# Substitutions in a nanobody against a Clostridium STAS domain protein

The target is a STAS domain-containing protein from Clostridium, possibly a single domain of it.

Target sequence: MKKHEINLDKGKKELGVKVWGMYEEKDAKSFIEEFQKTASAIQPSEYTLSFDCKELKVSTRDMVPMLEGCFKMYKDLNFNKVIINAGNNATLKMQFTRIARNAGLDAKIM

Starting nanobody sequence: EVQLVESGGGVVQPGGSLRLSCAASGFTIGDYLMSWVRQAPGKGPEWVSYIFGIYGTTRYADSVKGRFTISRDNSKNTLYLQMNSLRPEDTALYYCAKPLFIGENGDYHLSSQGTLVTVSS

The two are predicted to dock like this:
């Protein structure tokens, strides 16, 4: 069962990502594959990458390295802006903030 | 089945040039991030360069910037690395990769035997 949705809006220069549930390694690999395929069609430096993570569960300890790898990928692709909406989940927001700092990703985490 | 096959390595003098090739099958290289990675004797893997997307966005490690050029020919599904002004510290096994992640995390899901580059006087 798919746990993500990726929508590219070339008019608004926005790559929108919605993620939900509890991610295992297979879910992360499925997301990364689709994300790279989608991002390959654009110049990321012209785009806002925005995440809707309001329904995402906090990543388990063994999944943190994959999440950090994803954040490094976002940094290396050099998106014009990265926005991450963690909703009212303070624990998830703290996790994302720590991982973004570790990955060197300049993201607005809300 | 996904495969990557490298060629073009050899022995060259300092200041020389080599062009590496990586023929890919089982997937379209233009759809993914593609990387060159090298491993010097007794060292861990070092990311060298990547190319990404239909616009061919490229990035280089600082150690090779200005000397190496990554490119591809999508009609041949082949990745290239042009290496100029070679130095002894460029001596390494070079291989291409279809990585799951970019850069220093070093998580390379598809790699191959590689092609050896030796820079020696």
């Amino acid at each position: 069962m798919k746990k993500h949705e990726i929508n590219l809006d070339k008019g608004k220069k926005e790559l929108g990502v919605k993620v939900w549930g509890m991610y295992e390694e297979k879910d992360a690999k499925s997301f990364i594959e689709e994300f790279q395929k989608t991002a390959s069609a654009i110049q990321p430096s012209e785009y806002t990458l925005s995440f809707d993570c309001k329904e995402l569960k906090v990543s388990t300890r063994d999944m943190v390295p994959m999440l950090e790898g994803c954040f490094k990928m976002y940094k290396d692709l050099n998106f014009n802006k990265v926005i991450i909406n963690a909703g009212n989940n303070a624990t998830l927001k703290m996790q994302f903030t720590r991982i973004a700092r570790n990955a060197g990703l300049d993201a607005k985490i809300m | 089945e996904v495969q990557l096959v490298e060629s073009g390595g050899g022995v060259v003098q300092p200041g020389g040039s080599l062009r590496l090739s990586c023929a890919a099958s089982g997937f379209t290289i233009g759809d993914y991030l593609m990387s060159w990675v090298r491993q010097a004797p007794g060292k861990g893997p070092e990311w060298v360069s990547y190319i990404f997307g239909i616009y061919g966005t490229t990035r280089y490690a600082d150690s090779v910037k200005g000397r190496f050029t990554i490119s591809r020919d999508n009609s041949k599904n082949t990745l290239y690395l042009q290496m100029n002004s070679l130095r002894p510290e460029d001596t390494a096994l070079y291989y291409c990769a279809k990585p799951l992640f970019i850069g220093e995390n070093g998580d390379y899901h598809l790699s191959s035997q590689g092609t050896l580059v030796t820079v020696s006087s």

The site is mostly helical, covering target residues from K29 to A41 and from M66 to L77, with loop residues I42, Q43 and N78 alongside. Numbering runs sequentially along each chain and follows no antibody scheme.

All structures and binding effects here are computed, not measured, and may be mistaken. Each variant is built from and compared with the baseline, the best design so far. Residues belong to the nanobody unless marked as the target's.

## Y50F + F52P

Y50 hydrogen-bonds to the backbone of target D76, and F52 rests against target Q36, A39, S40 and L77. What follows from removing the first's hydroxyl and making the second proline?

Result: Predicted binding is weaker, and no reliable pose emerges. Losing F52's broad aromatic surface is a plausible cause, though neither substitution is tested alone.

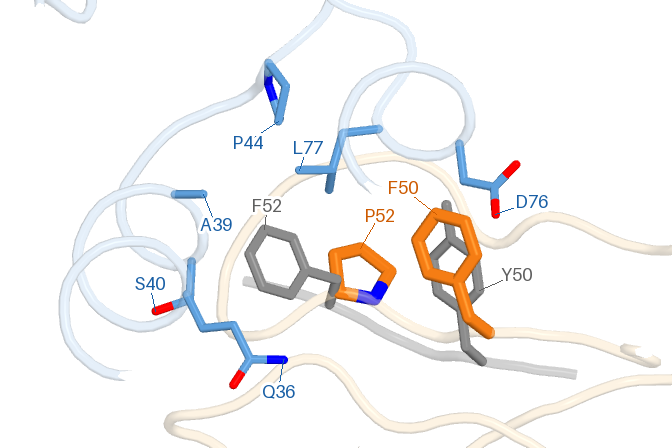
Y50F + F52P near target Q36, S40, D76 and L77, with old side chains gray, new ones orange and target residues blue. The close-ups each come from a single predicted structure, whose polar contacts are dashed; the text follows the consensus of the predictions, so the two can differ.

## L33S + I54M

L33 grazes target Q36, while I54 lies against target A41 and shares a backbone-to-backbone hydrogen bond with target S40. Do serine at 33 and methionine at 54 make a difference?

Result: Predicted affinity is about the same, so the baseline stays. Both positions keep their contacts, I102 reaches target Q36, and Y50 loses its bond to target D76. Position 54 probably tolerates methionine because its hydrogen bond uses only main-chain atoms and its side chain remains nonpolar.

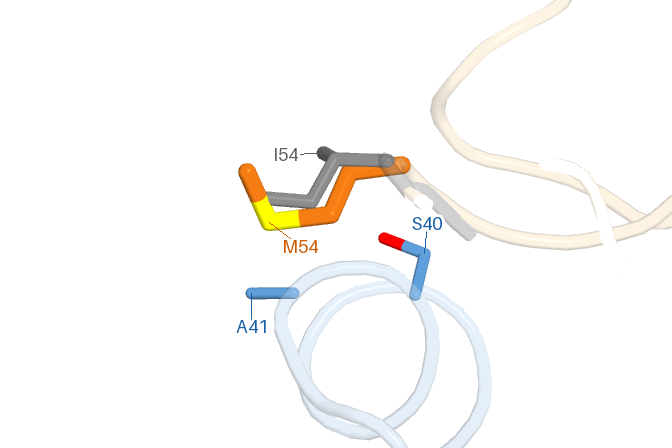
I54M beside target S40 and A41.

## I102L + N105G

I102 sits against target M73 and D76, and N105 only brushes target K72. How do leucine and glycine compare?

Result: Predicted binding is essentially unchanged, and neither substitution is kept. L102 covers the same residues, as suits an isomer, and G105 has no lasting contact, giving up little. L100 gains target M66, while Y50 loses its bond to target D76.

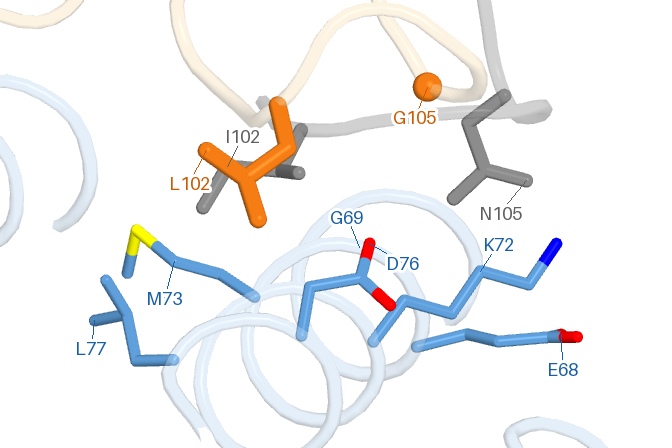
I102L + N105G with target K72, M73 and D76.

## G53L + L100F

G53 hardly meets target S40. L100 contacts target K29 and I32, and its backbone hydrogen-bonds to target Q36. What does extra hydrophobic bulk at both positions do?

Result: Predicted affinity decreases. The nanobody cannot be placed with confidence, so crowding at either position is only a possible explanation.

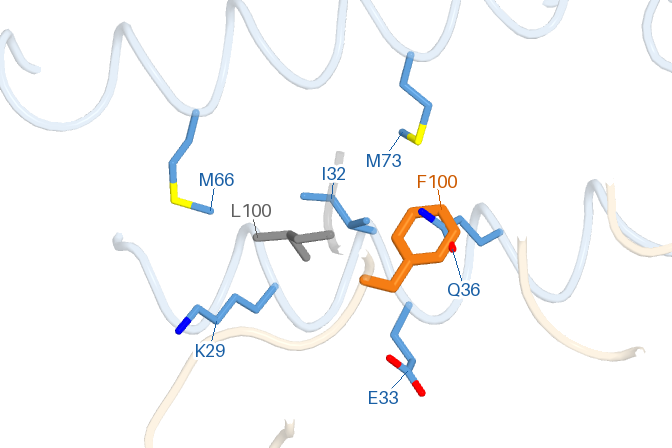
L100F overlaid on the baseline's pose, near target K29, I32, Q36 and M66.

## T57R + I102P

T57 hydrogen-bonds to target Q43, and I102 contacts target M73 and D76. What happens with a long, positive arginine and a rigid proline?

Result: Predicted binding is much stronger, and this variant becomes the baseline. R57 bonds to the backbone of target D76, while P102 keeps isoleucine's partners. Y50 shifts its bond from that aspartate's backbone to its side chain, L100 trades target I32 for M66, and F101 adds target M73. Arginine's reach and proline's stiffening of the loop may both contribute.

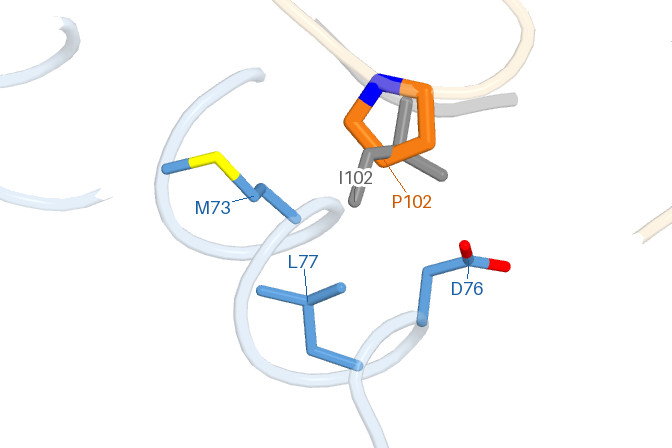
I102P beside target M73, D76 and L77.

## Y32F + R57T

Y32 leans on target E33, and R57 bonds to the backbone of target D76. What if tyrosine loses its hydroxyl and threonine returns?

Result: The variant has weaker predicted binding. F32 still meets target E33, but T57 finds no steady partner, and R59 takes over the backbone bond to target D76. Since the ring's contact survives, losing R57 is the likelier cost.

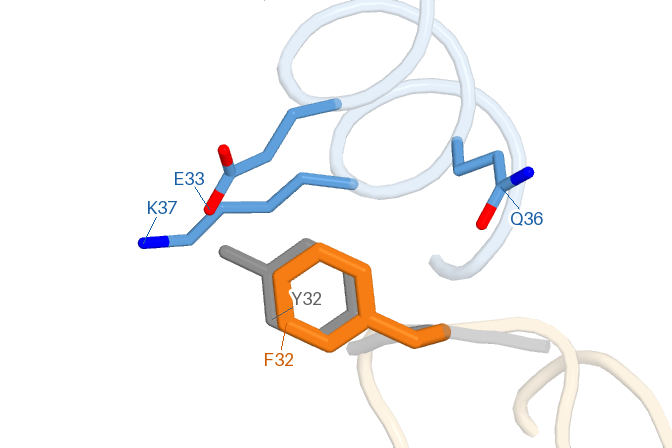
Y32F with target E33, Q36 and K37.

## I54K + L100V

I54 touches target A41, and L100 reaches target K29 and M66. Their backbones bond to target S40 and Q36, respectively. How do a charged lysine and a shorter valine fare?

Result: Predicted affinity decreases. Both backbone bonds persist, but K54 leaves target A41, and V100 contacts target I32 in place of K29 and M66. F101 also loses target M73, and H109 loses target K29. Reduced side-chain packing probably explains the decline.

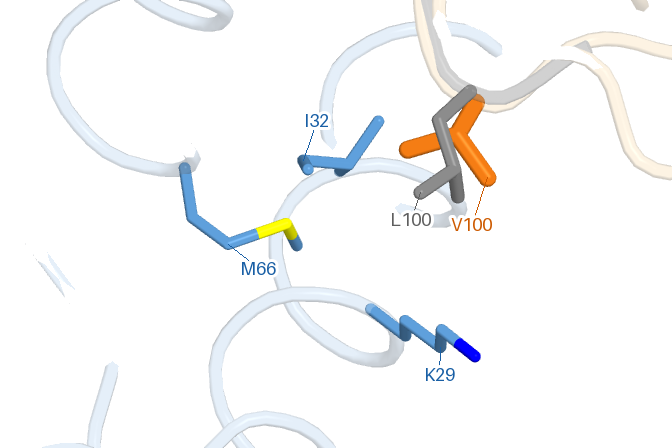
L100V among target K29, I32 and M66.

## D31M + H109Y

D31 lies against target K37, and H109 against target K29. What is the effect of methionine and tyrosine beside these lysines?

Result: Predicted binding is much weaker. M31 makes a backbone hydrogen bond to target S40 instead, and Y109 only skims target E33. Both lysine contacts disappear, and removing a negative charge near target K37 may add to the penalty.

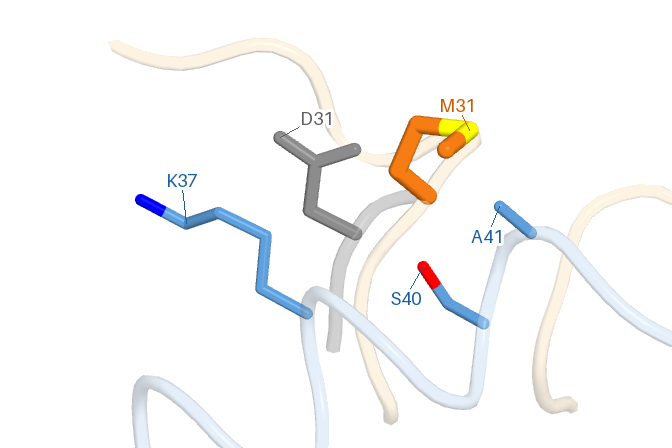
D31M near target K37, S40 and A41.

## F52D + G53H

F52 spans target Q36, A39, S40 and L77, while G53 grazes target S40. How does this patch respond to aspartate and histidine?

Result: Predicted affinity decreases sharply, with no dependable pose. Aspartate would put a charge, costly to bury, where an aromatic ring sat, and histidine may crowd the neighbouring helix.

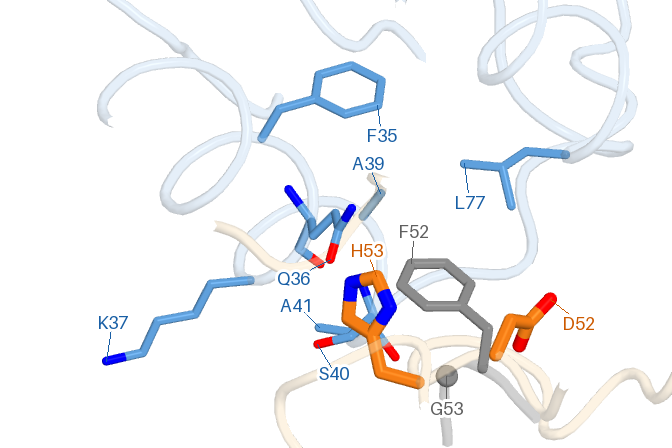
F52D + G53H overlaid on the baseline's pose, near target Q36, A39, S40 and L77.

## Y32R + L100V

Y32 contacts target E33, and L100 contacts target K29, M66 and Q36. What comes of placing arginine near the glutamate while shortening the leucine?

Result: The pair makes predicted binding much weaker and leaves the pose uncertain. Valine has now appeared in two weaker variants, which suggests that its short reach matters, though losing the ring at 32 may also hurt.

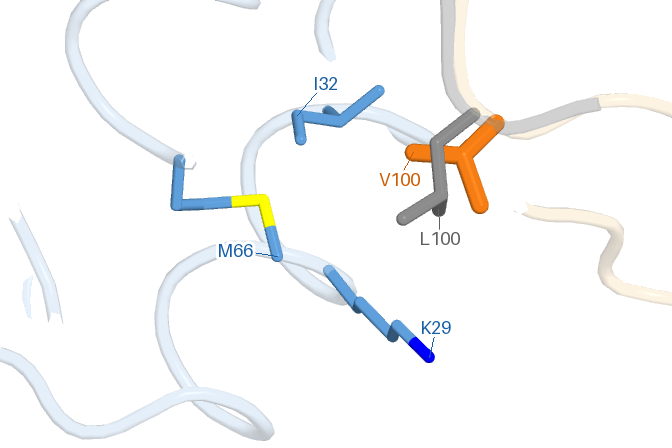
L100V with target K29, I32 and M66.

## I54Y + L100R

The side chain of I54 meets target A41, and that of L100 meets target K29 and M66. How do the larger tyrosine and arginine compare?

Result: There is a large decrease in predicted affinity, and no convincing complex. Arginine's charge may be unwelcome between a lysine and a nonpolar methionine, but tyrosine's share is unknown.

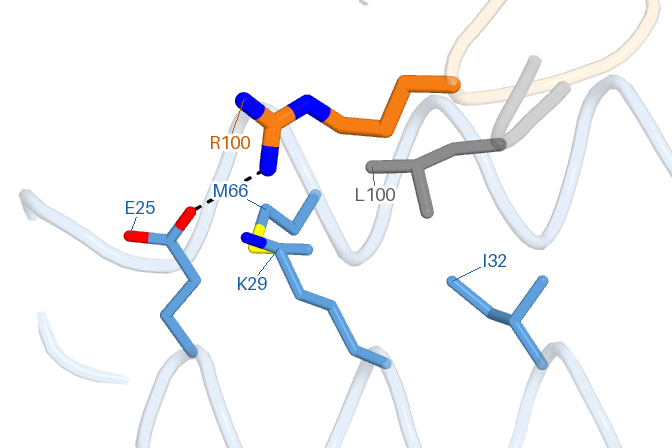
L100R near target E25, K29, I32 and M66.

## D31T + L100N

D31 rests on target K37, and L100 on target K29 and M66. What do small, neutral, polar side chains do here?

Result: Predicted binding is far weaker, without a trustworthy pose. Asparagine is close to leucine in size but probably suits nonpolar packing poorly, and threonine gives up any charge attraction to target K37.

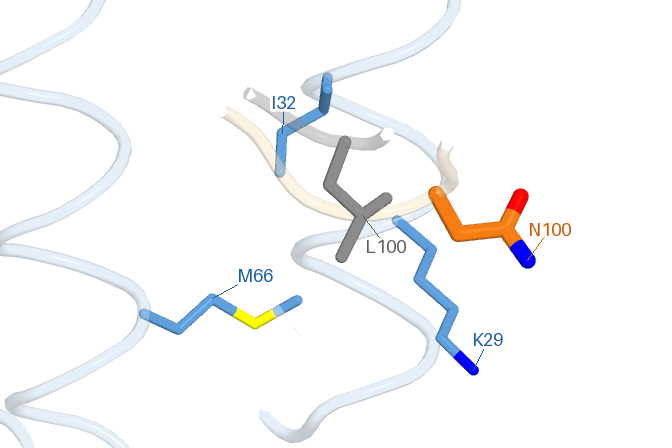
L100N beside target K29, I32 and M66.

## G53N + H109W

G53 makes only glancing contact with target S40, and H109 touches target K29. What changes with an amide at 53 and a larger ring at 109?

Result: Predicted affinity increases, and both substitutions enter the baseline. N53 settles against target S40 and hydrogen-bonds to the backbone of target I42. W109 spreads across target I32, E33 and Q36. The broad indole plausibly covers this helix better than histidine, but this comparison cannot divide the credit.

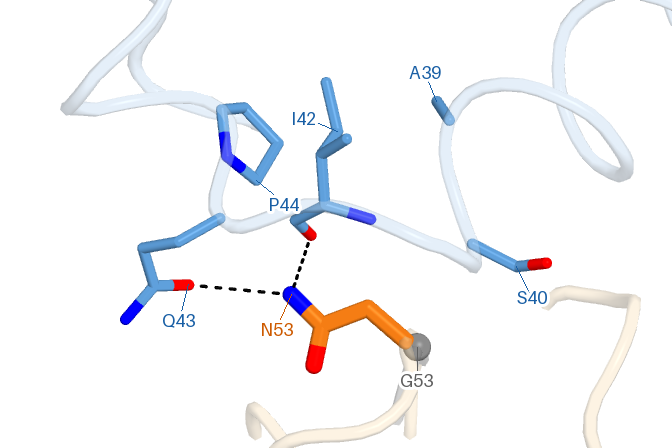
G53N with target A39, S40, I42 and Q43.

## D31E + Y55G

D31 contacts target K37, and Y55 lies along target loop residues I42 and Q43. What if the acid is lengthened and the tyrosine side chain removed?

Result: Predicted binding becomes much weaker, and the placement is unreliable. Glutamate preserves the charge, so suspicion falls mainly on glycine, which removes a packing surface and may loosen the nanobody's loop.

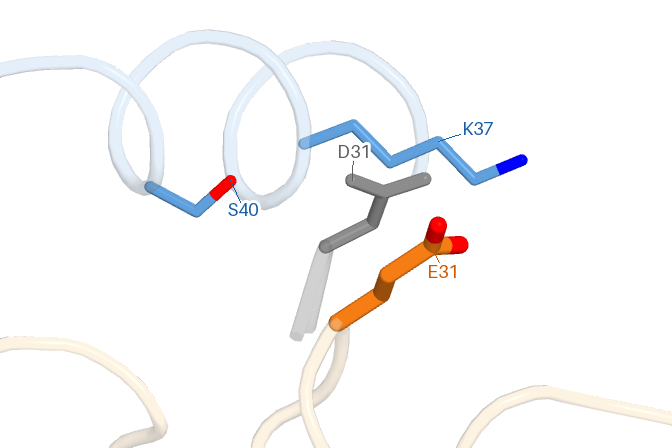
D31E beside target K37 and S40.

## N53Q + P102K

N53 engages target S40 and I42, while P102 sits on target M73 and D76. How do a longer amide and a lysine near the aspartate perform?

Result: Predicted affinity decreases greatly, with no settled pose to show why. Lysine gives up proline's rigidity and compact nonpolar surface, and glutamine may be too long for its space.

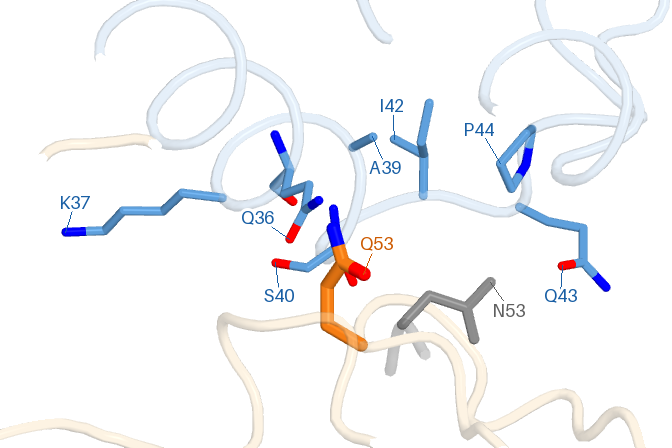
N53Q overlaid on the baseline's pose, near target S40, I42 and Q43.

## Y55V + P102Y

Y55 covers target I42 and Q43, and P102 meets target M73 and D76. What follows when 55 loses an aromatic ring and 102 gains one?

Result: This variant's predicted binding is far weaker, and its pose is unresolved. Valine may fall short of the target loop, while tyrosine may be too bulky at 102.

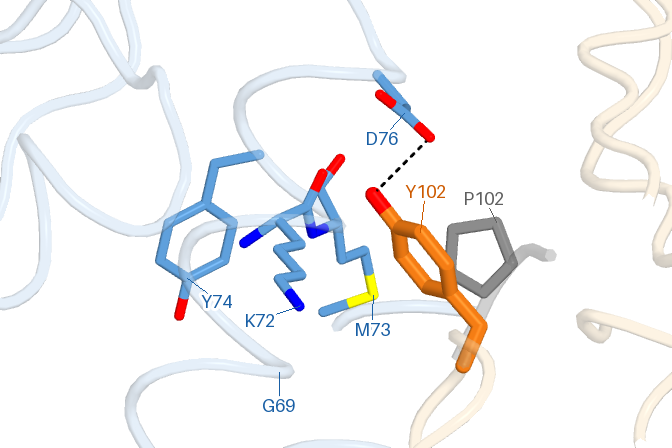
P102Y near target G69, K72, M73 and D76.

## Y32F + N53G

Y32 rests against target E33, while N53 touches target S40 and bonds to the backbone of target I42. What happens without the hydroxyl and the amide side chain?

Result: Predicted binding is stronger, making this the baseline. F32 keeps target E33, and G53 merely brushes target S40. Elsewhere, L33 now presses on target Q36, and R57 forms a salt bridge with target D76, perhaps through a small reseating of the nanobody. N53's bond appears dispensable, which points to W109 as the likelier source of the gain from G53N + H109W.

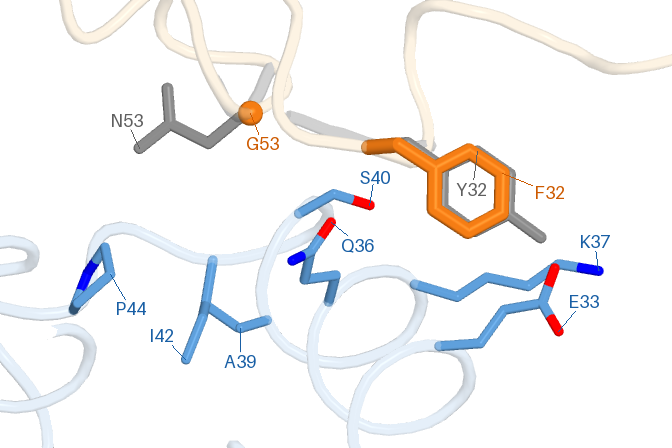
Y32F + N53G with target E33, Q36, S40 and I42.

## The best design and what the target wants

The best design in the series carries Y32F + T57R + I102P + H109W. Its predicted binding is much stronger than the starting nanobody's, and its interface is modelled with confidence.

Final sequence: EVQLVESGGGVVQPGGSLRLSCAASGFTIGDFLMSWVRQAPGKGPEWVSYIFGIYGRTRYADSVKGRFTISRDNSKNTLYLQMNSLRPEDTALYYCAKPLFPGENGDYWLSSQGTLVTVSS

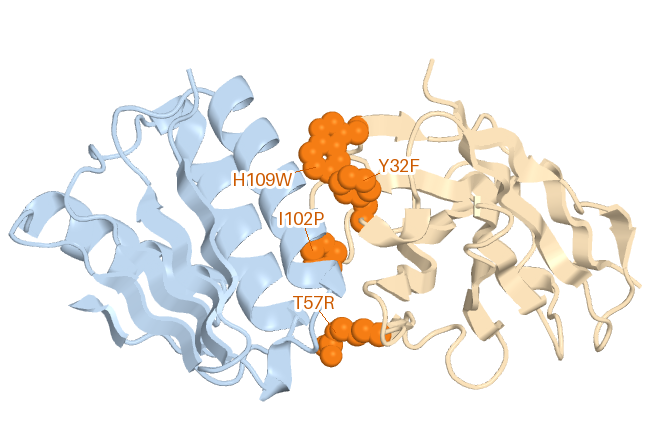
The whole final complex, with the target pale blue, the nanobody pale orange and side chains that differ from the start as orange spheres.

The predictions favor nonpolar coverage of the helices: L100 on target K29 and M66, F101 across target I32, M66, G69, C70 and M73, a compact P102 on target M73 and D76, and a broad W109 over target K29, I32 and E33. They also favor aromatic rings at 32 against target E33, at 52 between target Q36 and L77, and at 55 along target I42 and Q43.

Among polar contacts, the favored design has Y50 and R57 both gripping target D76, K98 paired with target E33, and D31 beside target K37. Backbone hydrogen bonds join L33 and L100 to target Q36, and I54 to target S40. Position 54 accepts isoleucine or methionine, and glycine suffices at 53.

The predictions disfavor replacing leucine at 100 with shorter, aromatic, polar or charged residues, removing the rings at 32, 52 or 55, giving up D31 or R57, and placing large side chains at 53 or 102. Because every variant pairs two substitutions, these preferences for single positions remain inferences.